# Side-chain swaps in a minibinder against Streptomyces tendae HlyD

The starting design was a 75-residue minibinder that laid two helices across a largely helical surface of secretion protein HlyD from Streptomyces tendae. All structures and binding outcomes described here were computed, not measured.

Target sequence, possibly a single domain: MSTLGGVDLPGLQRLTLAVGLASARGSDEDVAELVQGLDGDTATALLAALSKSWVNALELFLAAEGHPDPKTAVVDLLQAEAFDVATE

Starting binder: MKKEEIKKLLSIIESLIEESRKFMDKIEERYYKNKSKDNEKKEKAFNIFVFITDIFISILIILAKYLTKQLKEME

A model of the two together, with the target as the first chain:
């Protein structure tokens, strides 16, 4: 059984797309199969890639709302949410 | 994966699921309160964001189930 010595960027990109596609099709079974056997480094990299994709989607939404600097707006909005969670 | 690494990652994922759901509720509320006249580009961007958020949360839930199973098998 081989272990990943480092993250293969093309392989990670393929995994991220495959997991996203399987989830979009509603196939929990396929998502579970794709994540089966992942080591900690690859699982962490997948989480980071999914989080980045989600942040990019938020940025596009804020840009569509007319914000002149959507990247700053994303940070401001997420900081405000983090503050609200901390004060609940 | 080592048991400690699984626990840390699982904790992060569970927090992300809860926080993402709460955040999405707030964004949806903001969008519909501030929805003004026809803006096709804004509506498409919002719908894409909702779709991506649903995918994100769904994958996180399945990953959490996988890691929980791994943790139980180590006991």
């Amino acid at each position: 059984m081989s272990t990943l010595g480092g993250v293969d960027l093309p392989g990670l990109q393929r995994l991220t797309l495959a997991v996203g596609l399987a989830s979009a099709r509603g196939s929990d079974e396929d998502v579970a199969e794709l994540v089966q056997g992942l080591d900690g480094d690859t699982a962490t990299a997948l989480l980071a890639a999914l989080s980045k994709s989600w942040v990019n989607a938020l940025e596009l939404f804020l840009a569509a709302e007319g914000h002149p600097d959507p990247k700053t707006a994303v940070v401001d909005l997420l900081q405000a949410e983090a503050f609200d969670v901390a004060t609940e | 994966m080592k048991k400690e690494e699984i626990k840390k990652l699982l904790s992060i994922i569970e927090s992300l699921i809860e926080e993402s759901r709460k955040f999405m509720d707030k964004i949806e509320e903001r969008y519909y309160k501030n929805k003004s006249k026809d803006n096709e580009k804004k509506e498409k961007a919002f719908n894409i964001f909702v779709f991506i958020t649903d995918i994100f949360i769904s994958i996180l839930i399945i990953l959490a189930k996988y890691l929980t199973k791994q943790l139980k098998e180590m006991e």

Binder helix 2 ran from target F61, past W54 and L50, to V35. Helix 1 added F23 against target W54 and L58, along with salt bridges to target E65, E81, D84 and E88.

## 1. L67->Y

Binder L67, in helix 2, had no consistent contact with the target. With L67->Y, predicted binding worsened sharply. The design could not be placed reliably on the target, so contacts offered no explanation.

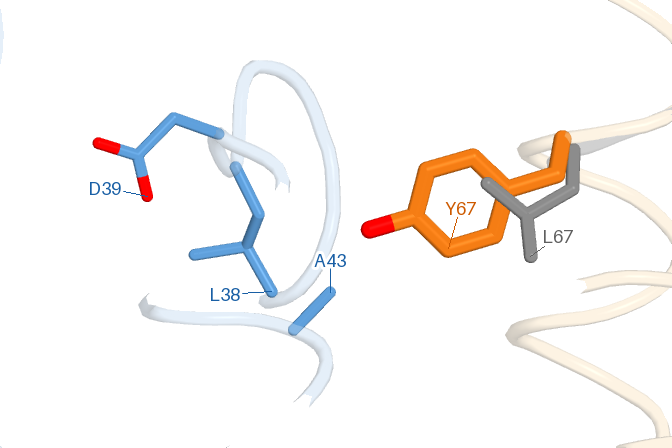
L67->Y overlaid on the earlier pose, with the old side chain gray, the new one orange, and target L38, D39 and A43 blue. In every panel, a dashed line is a polar contact in that particular model; the description keeps to bonds found in a majority of the models.

## 2. F49->I

Binder F49, in helix 2, rested against target W54, A57, L58 and F61. In short, the prediction for F49->I was far worse. No dependable binding pose emerged. Isoleucine branches close to the backbone and may have been poorly shaped for this hydrophobic patch.

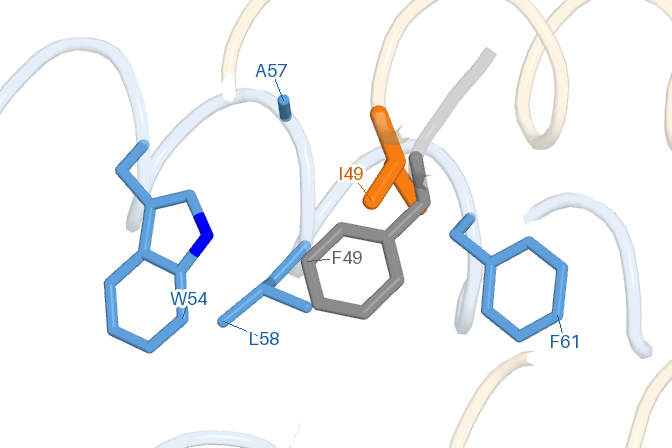
F49->I with target W54, A57, L58 and F61.

## 3. A45->I

Binder A45, in helix 2, touched target F61. For A45->I, the predicted outcome was a loss of affinity. Isoleucine reached target A64 as well as F61, but its bulk may have crowded closely spaced helices.

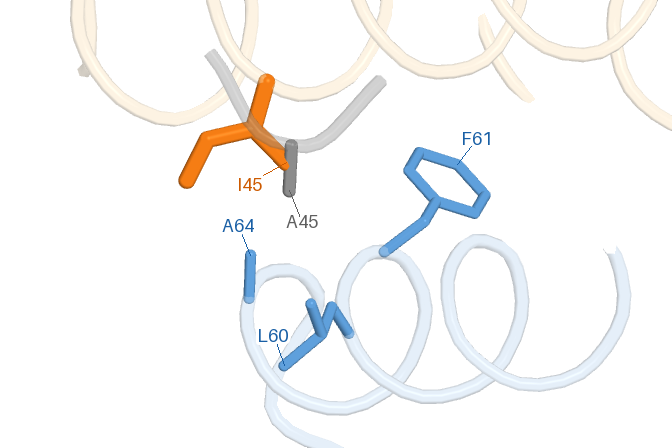
A45->I with target L60, F61 and A64.

## 4. I55->N

Binder I55, in helix 2, lay against target S23 and A24. With I55->N, the modelled complex seemed more tightly bound, and the swap was carried forward. Asparagine hydrogen-bonded to target S23 and the A24 backbone, probably satisfying polar groups that isoleucine could only cover.

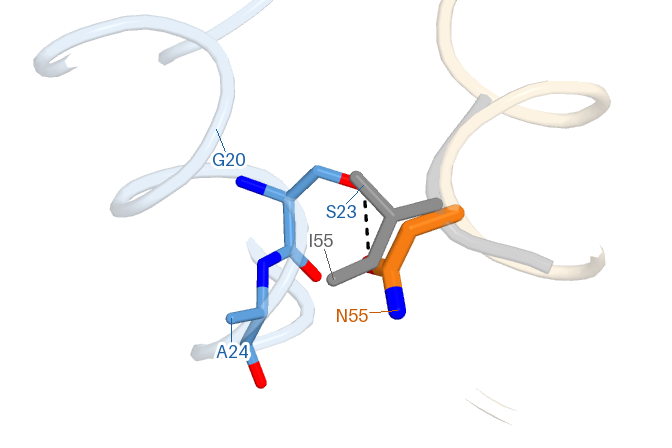
I55->N with target G20, S23 and A24.

## 5. I62->W

Binder I62, in helix 2, met target D28, V31 and A32. The I62->W design looked like a worse binder than the running best in the prediction. Tryptophan touched the same residues, suggesting that this site had little room to reward a large ring.

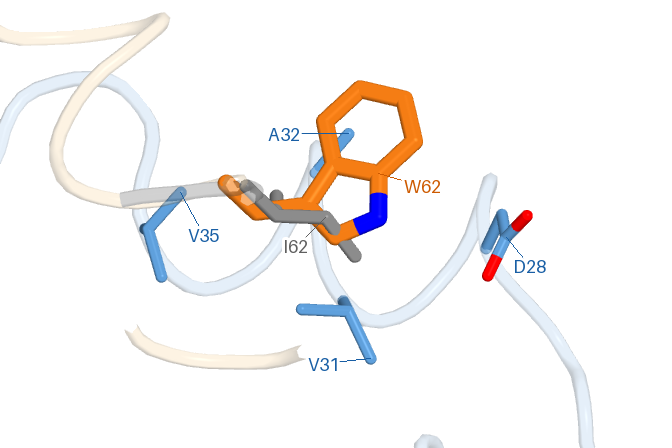
I62->W with target D28, V31, A32 and V35.

## 6. F23->V

In the running best, binder F23 in helix 1 contacted target W54, L58, L77 and E81. With F23->V, the binder was predicted to hold the target more firmly, and the swap was kept. Valine retained those partners, while binder S20, I27 and R30 gained packing against target W54, L58 and E65, respectively. Some contacts elsewhere were lost, but the smaller side chain may have let helix 1 settle closer.

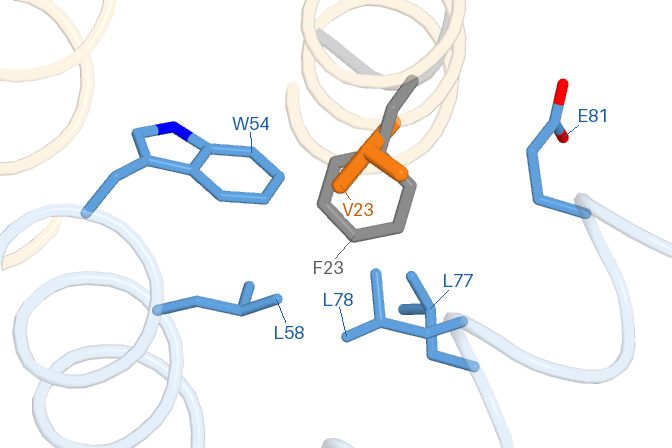
F23->V with target W54, L58, L77, L78 and E81.

## 7. I27->F and I59->V

Binder I27, in helix 1, touched target L58 and F61, while binder I59, in helix 2, touched target V19, S23, V31 and L50. With I27->F and I59->V together, computed binding worsened greatly. The phenylalanine added target L62 and L77, and the valine lost target S23. Crowding by the ring or looser packing around valine could have been responsible, but neither swap was tested alone.

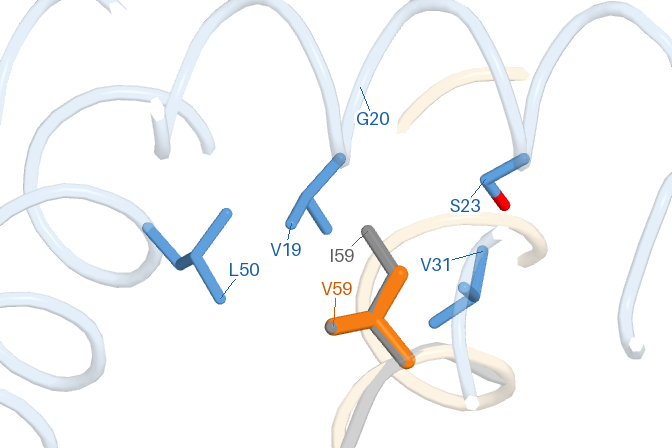
I59->V with target V19, G20, S23, V31 and L50.

## 8. I52->V

Binder I52, in helix 2, sat against target W54 and A57. In a word, the prediction for I52->V was neutral, and isoleucine stayed. Valine kept both partners, so the extra methyl group appeared dispensable.

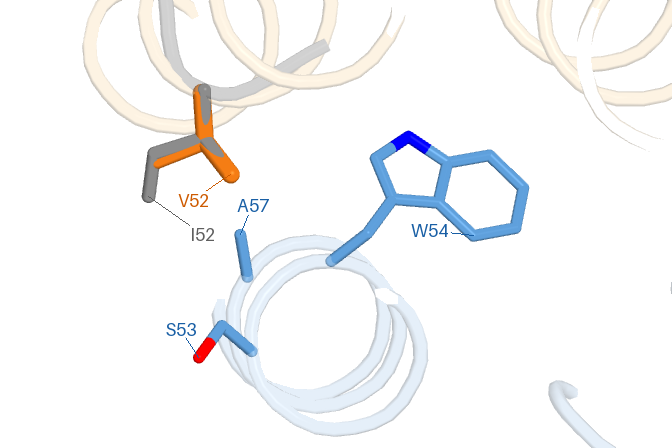
I52->V with target S53, W54 and A57.

## 9. S20->Y

Binder S20, in helix 1, abutted target W54. For S20->Y, the expected result was reduced affinity. Tyrosine kept that contact and hydrogen-bonded to target S51, but binder V23 lost target L58 and binder F56 lost target S51. The ring may have displaced more useful packing than it supplied.

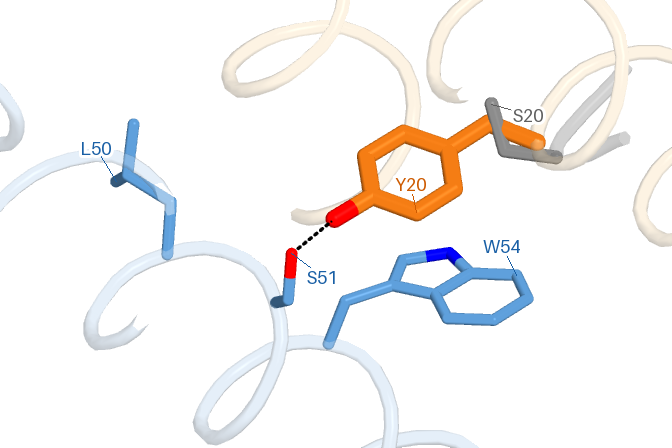
S20->Y with target L50, S51 and W54.

## 10. N55->H

Binder N55 touched and hydrogen-bonded to target S23. With N55->H, the modelled complex seemed about as tightly bound, and asparagine was retained. Histidine bonded to target S23, including its backbone, and touched A24. Either polar side chain apparently met this site's need for a hydrogen-bond partner.

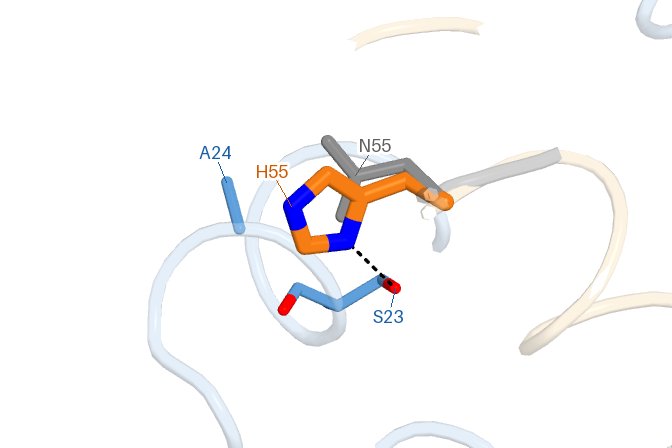
N55->H with target S23 and A24.

## 11. F49->L

Binder F49 now contacted target W54, A57 and L58. The F49->L design was predicted to bind neither better nor worse than the running best and was set aside. Leucine exchanged target W54 for F61. The contrast with isoleucine, though tested on an earlier design, suggested that shape mattered more than aromaticity.

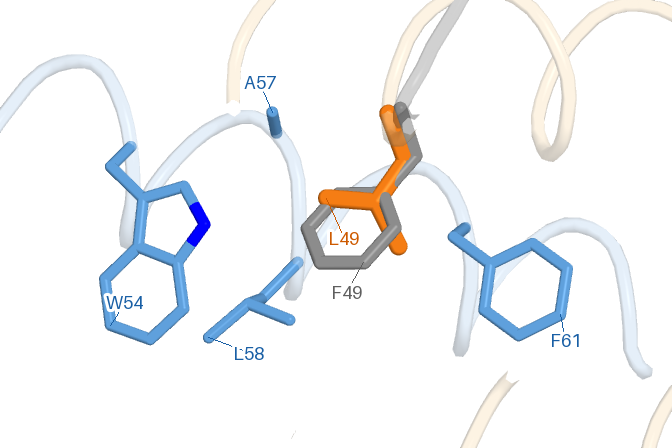
F49->L with target W54, A57, L58 and F61.

## 12. M1->W

Binder M1, in the N-terminal loop, lay on target D39 and G40. With M1->W, the binder was predicted to hold the target less firmly. Tryptophan kept both, reached target A43 and hydrogen-bonded to the target L38 backbone. Binder L63 lost target L47, however, hinting that accommodating the ring disturbed nearby packing.

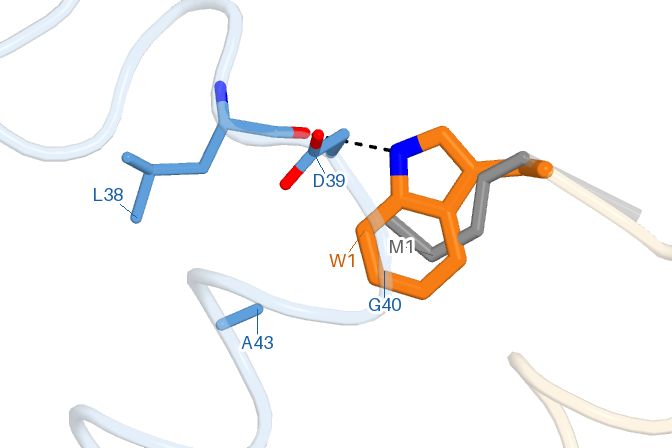
M1->W with target L38, D39, G40 and A43.

## 13. E19->A

Binder E19, in helix 1, placed its negative charge near that of target E81. With E19->A, computed binding held steady, and the swap was not kept. Alanine removed the charge and only grazed target E81, so any repulsion was probably minor or offset by contacts lost elsewhere.

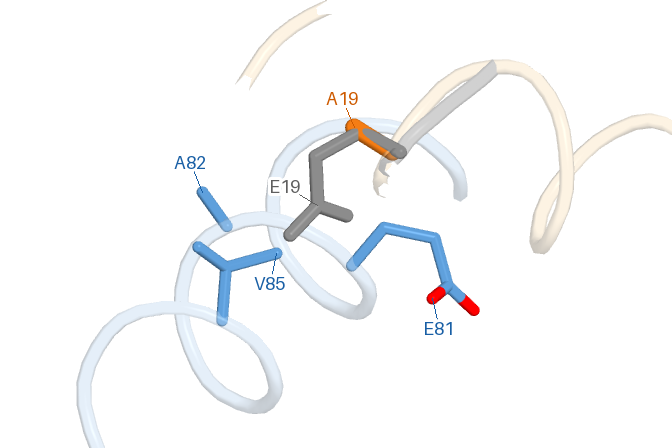
E19->A with target E81, A82 and V85.

## 14. L16->E

Binder L16, in helix 1, made only glancing contact with target S51. The predicted effect of L16->E was essentially neutral, and leucine stayed. Glutamate hydrogen-bonded to target S51, a bond that may have merely replaced those made with water.

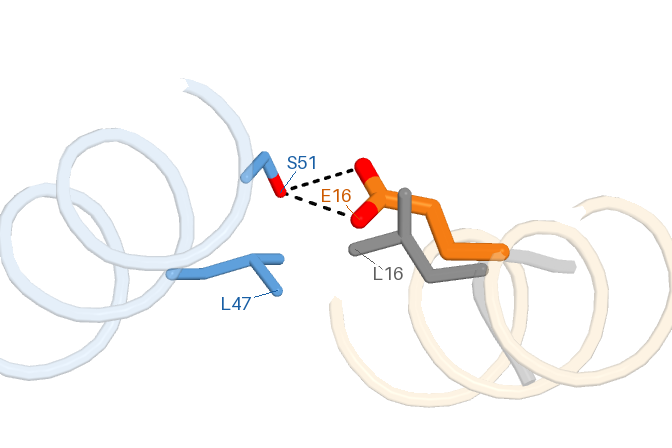
L16->E with target L47 and S51.

## 15. K22->R and Y66->L

Binder K22, in helix 1, touched target V85. Binder Y66, in helix 2, lay on target V35 and Q36 and hydrogen-bonded to the G37 backbone. For K22->R with Y66->L, the predicted outcome was a gain of affinity, and both were carried forward.

Arginine stayed on target V85. Leucine gave up the hydrogen bond but added target A32 to its packing, and binder R30 gained a hydrogen bond to target H67. A closer hydrophobic fit may have helped, though neither swap could be credited alone.

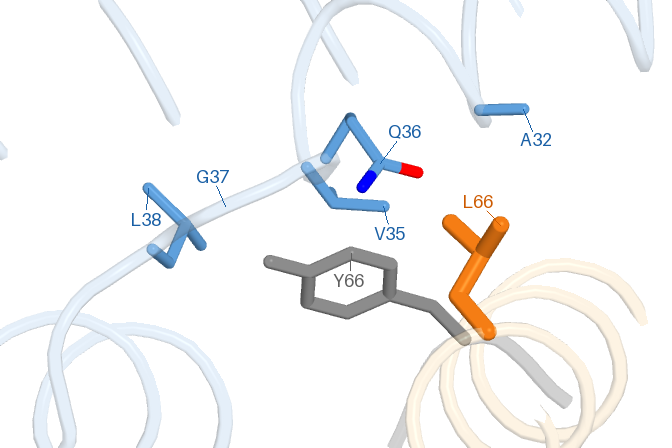
Y66->L with target A32, V35, Q36, G37 and L38.

## 16. F49->L

In the updated running best, binder F49 still met target W54, A57 and L58. With F49->L, the modelled complex seemed about as tightly bound, so phenylalanine remained. Leucine again traded target W54 for F61, consistent with two comparable ways of covering this patch.

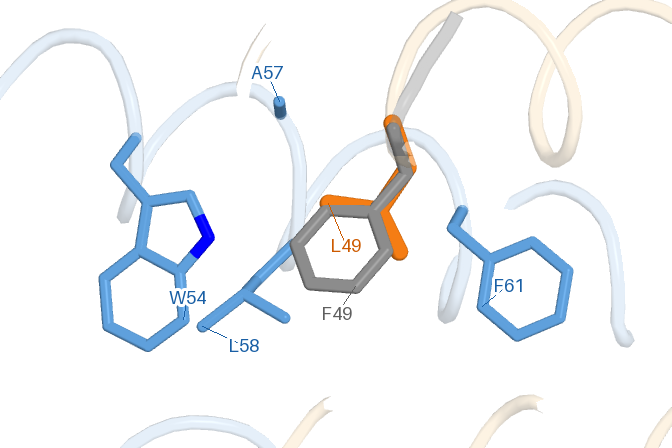
F49->L with target W54, A57, L58 and F61.

## 17. N34->T

Binder N34, in helix 1, scarcely reached target E65. The N34->T design looked level with the running best in predicted binding and was not adopted. Threonine remained just as peripheral, which probably limited its effect, although binder K26 lost its salt bridge to target D84.

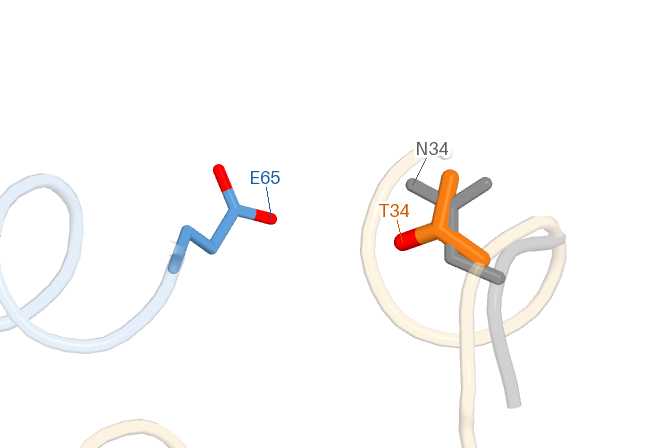
N34->T with target E65.

## The final design and what the predictions favored

Design 15 was the best overall. It carried F23->V, I55->N, K22->R and Y66->L, had a confidently modelled interface, and was predicted to bind far better than the start.

Final binder: MKKEEIKKLLSIIESLIEESRRVMDKIEERYYKNKSKDNEKKEKAFNIFVFITDNFISILIILAKLLTKQLKEME

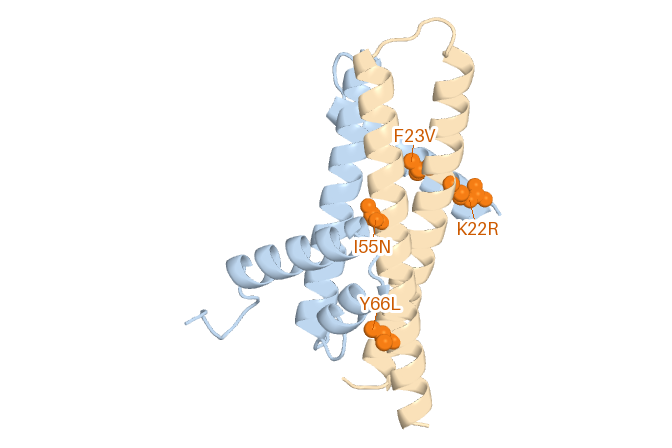
The final complex, with the target pale blue, the binder pale orange, and side chains that differ from the start as orange spheres.

The predictions favored a hydrophobic core in which binder V23, I27, F49, I52 and F56 covered the target helix bearing W54, L58 and F61. Binder I59, I62, L63 and L66 extended that surface toward target V31 and V35. Binder T53 hydrogen-bonded to target W54, and binder K26 and R30 paired with acidic target residues, although these polar positions were never varied.

On the binder, the preferred side chains were compact valine at 23, phenylalanine or leucine at 49, isoleucine or valine at 52, and a hydrogen-bonding asparagine or histidine at 55. Leucine at 66 was favored together with arginine at 22.

The predictions argued against isoleucine at 45 or 49, the large aromatics tried at 1, 20, 62 and 67, and the pairing of I27->F with I59->V. Extra contacts alone did not ensure better predicted binding, which tended to come with modest side chains matched to the shape and polarity of the target surface.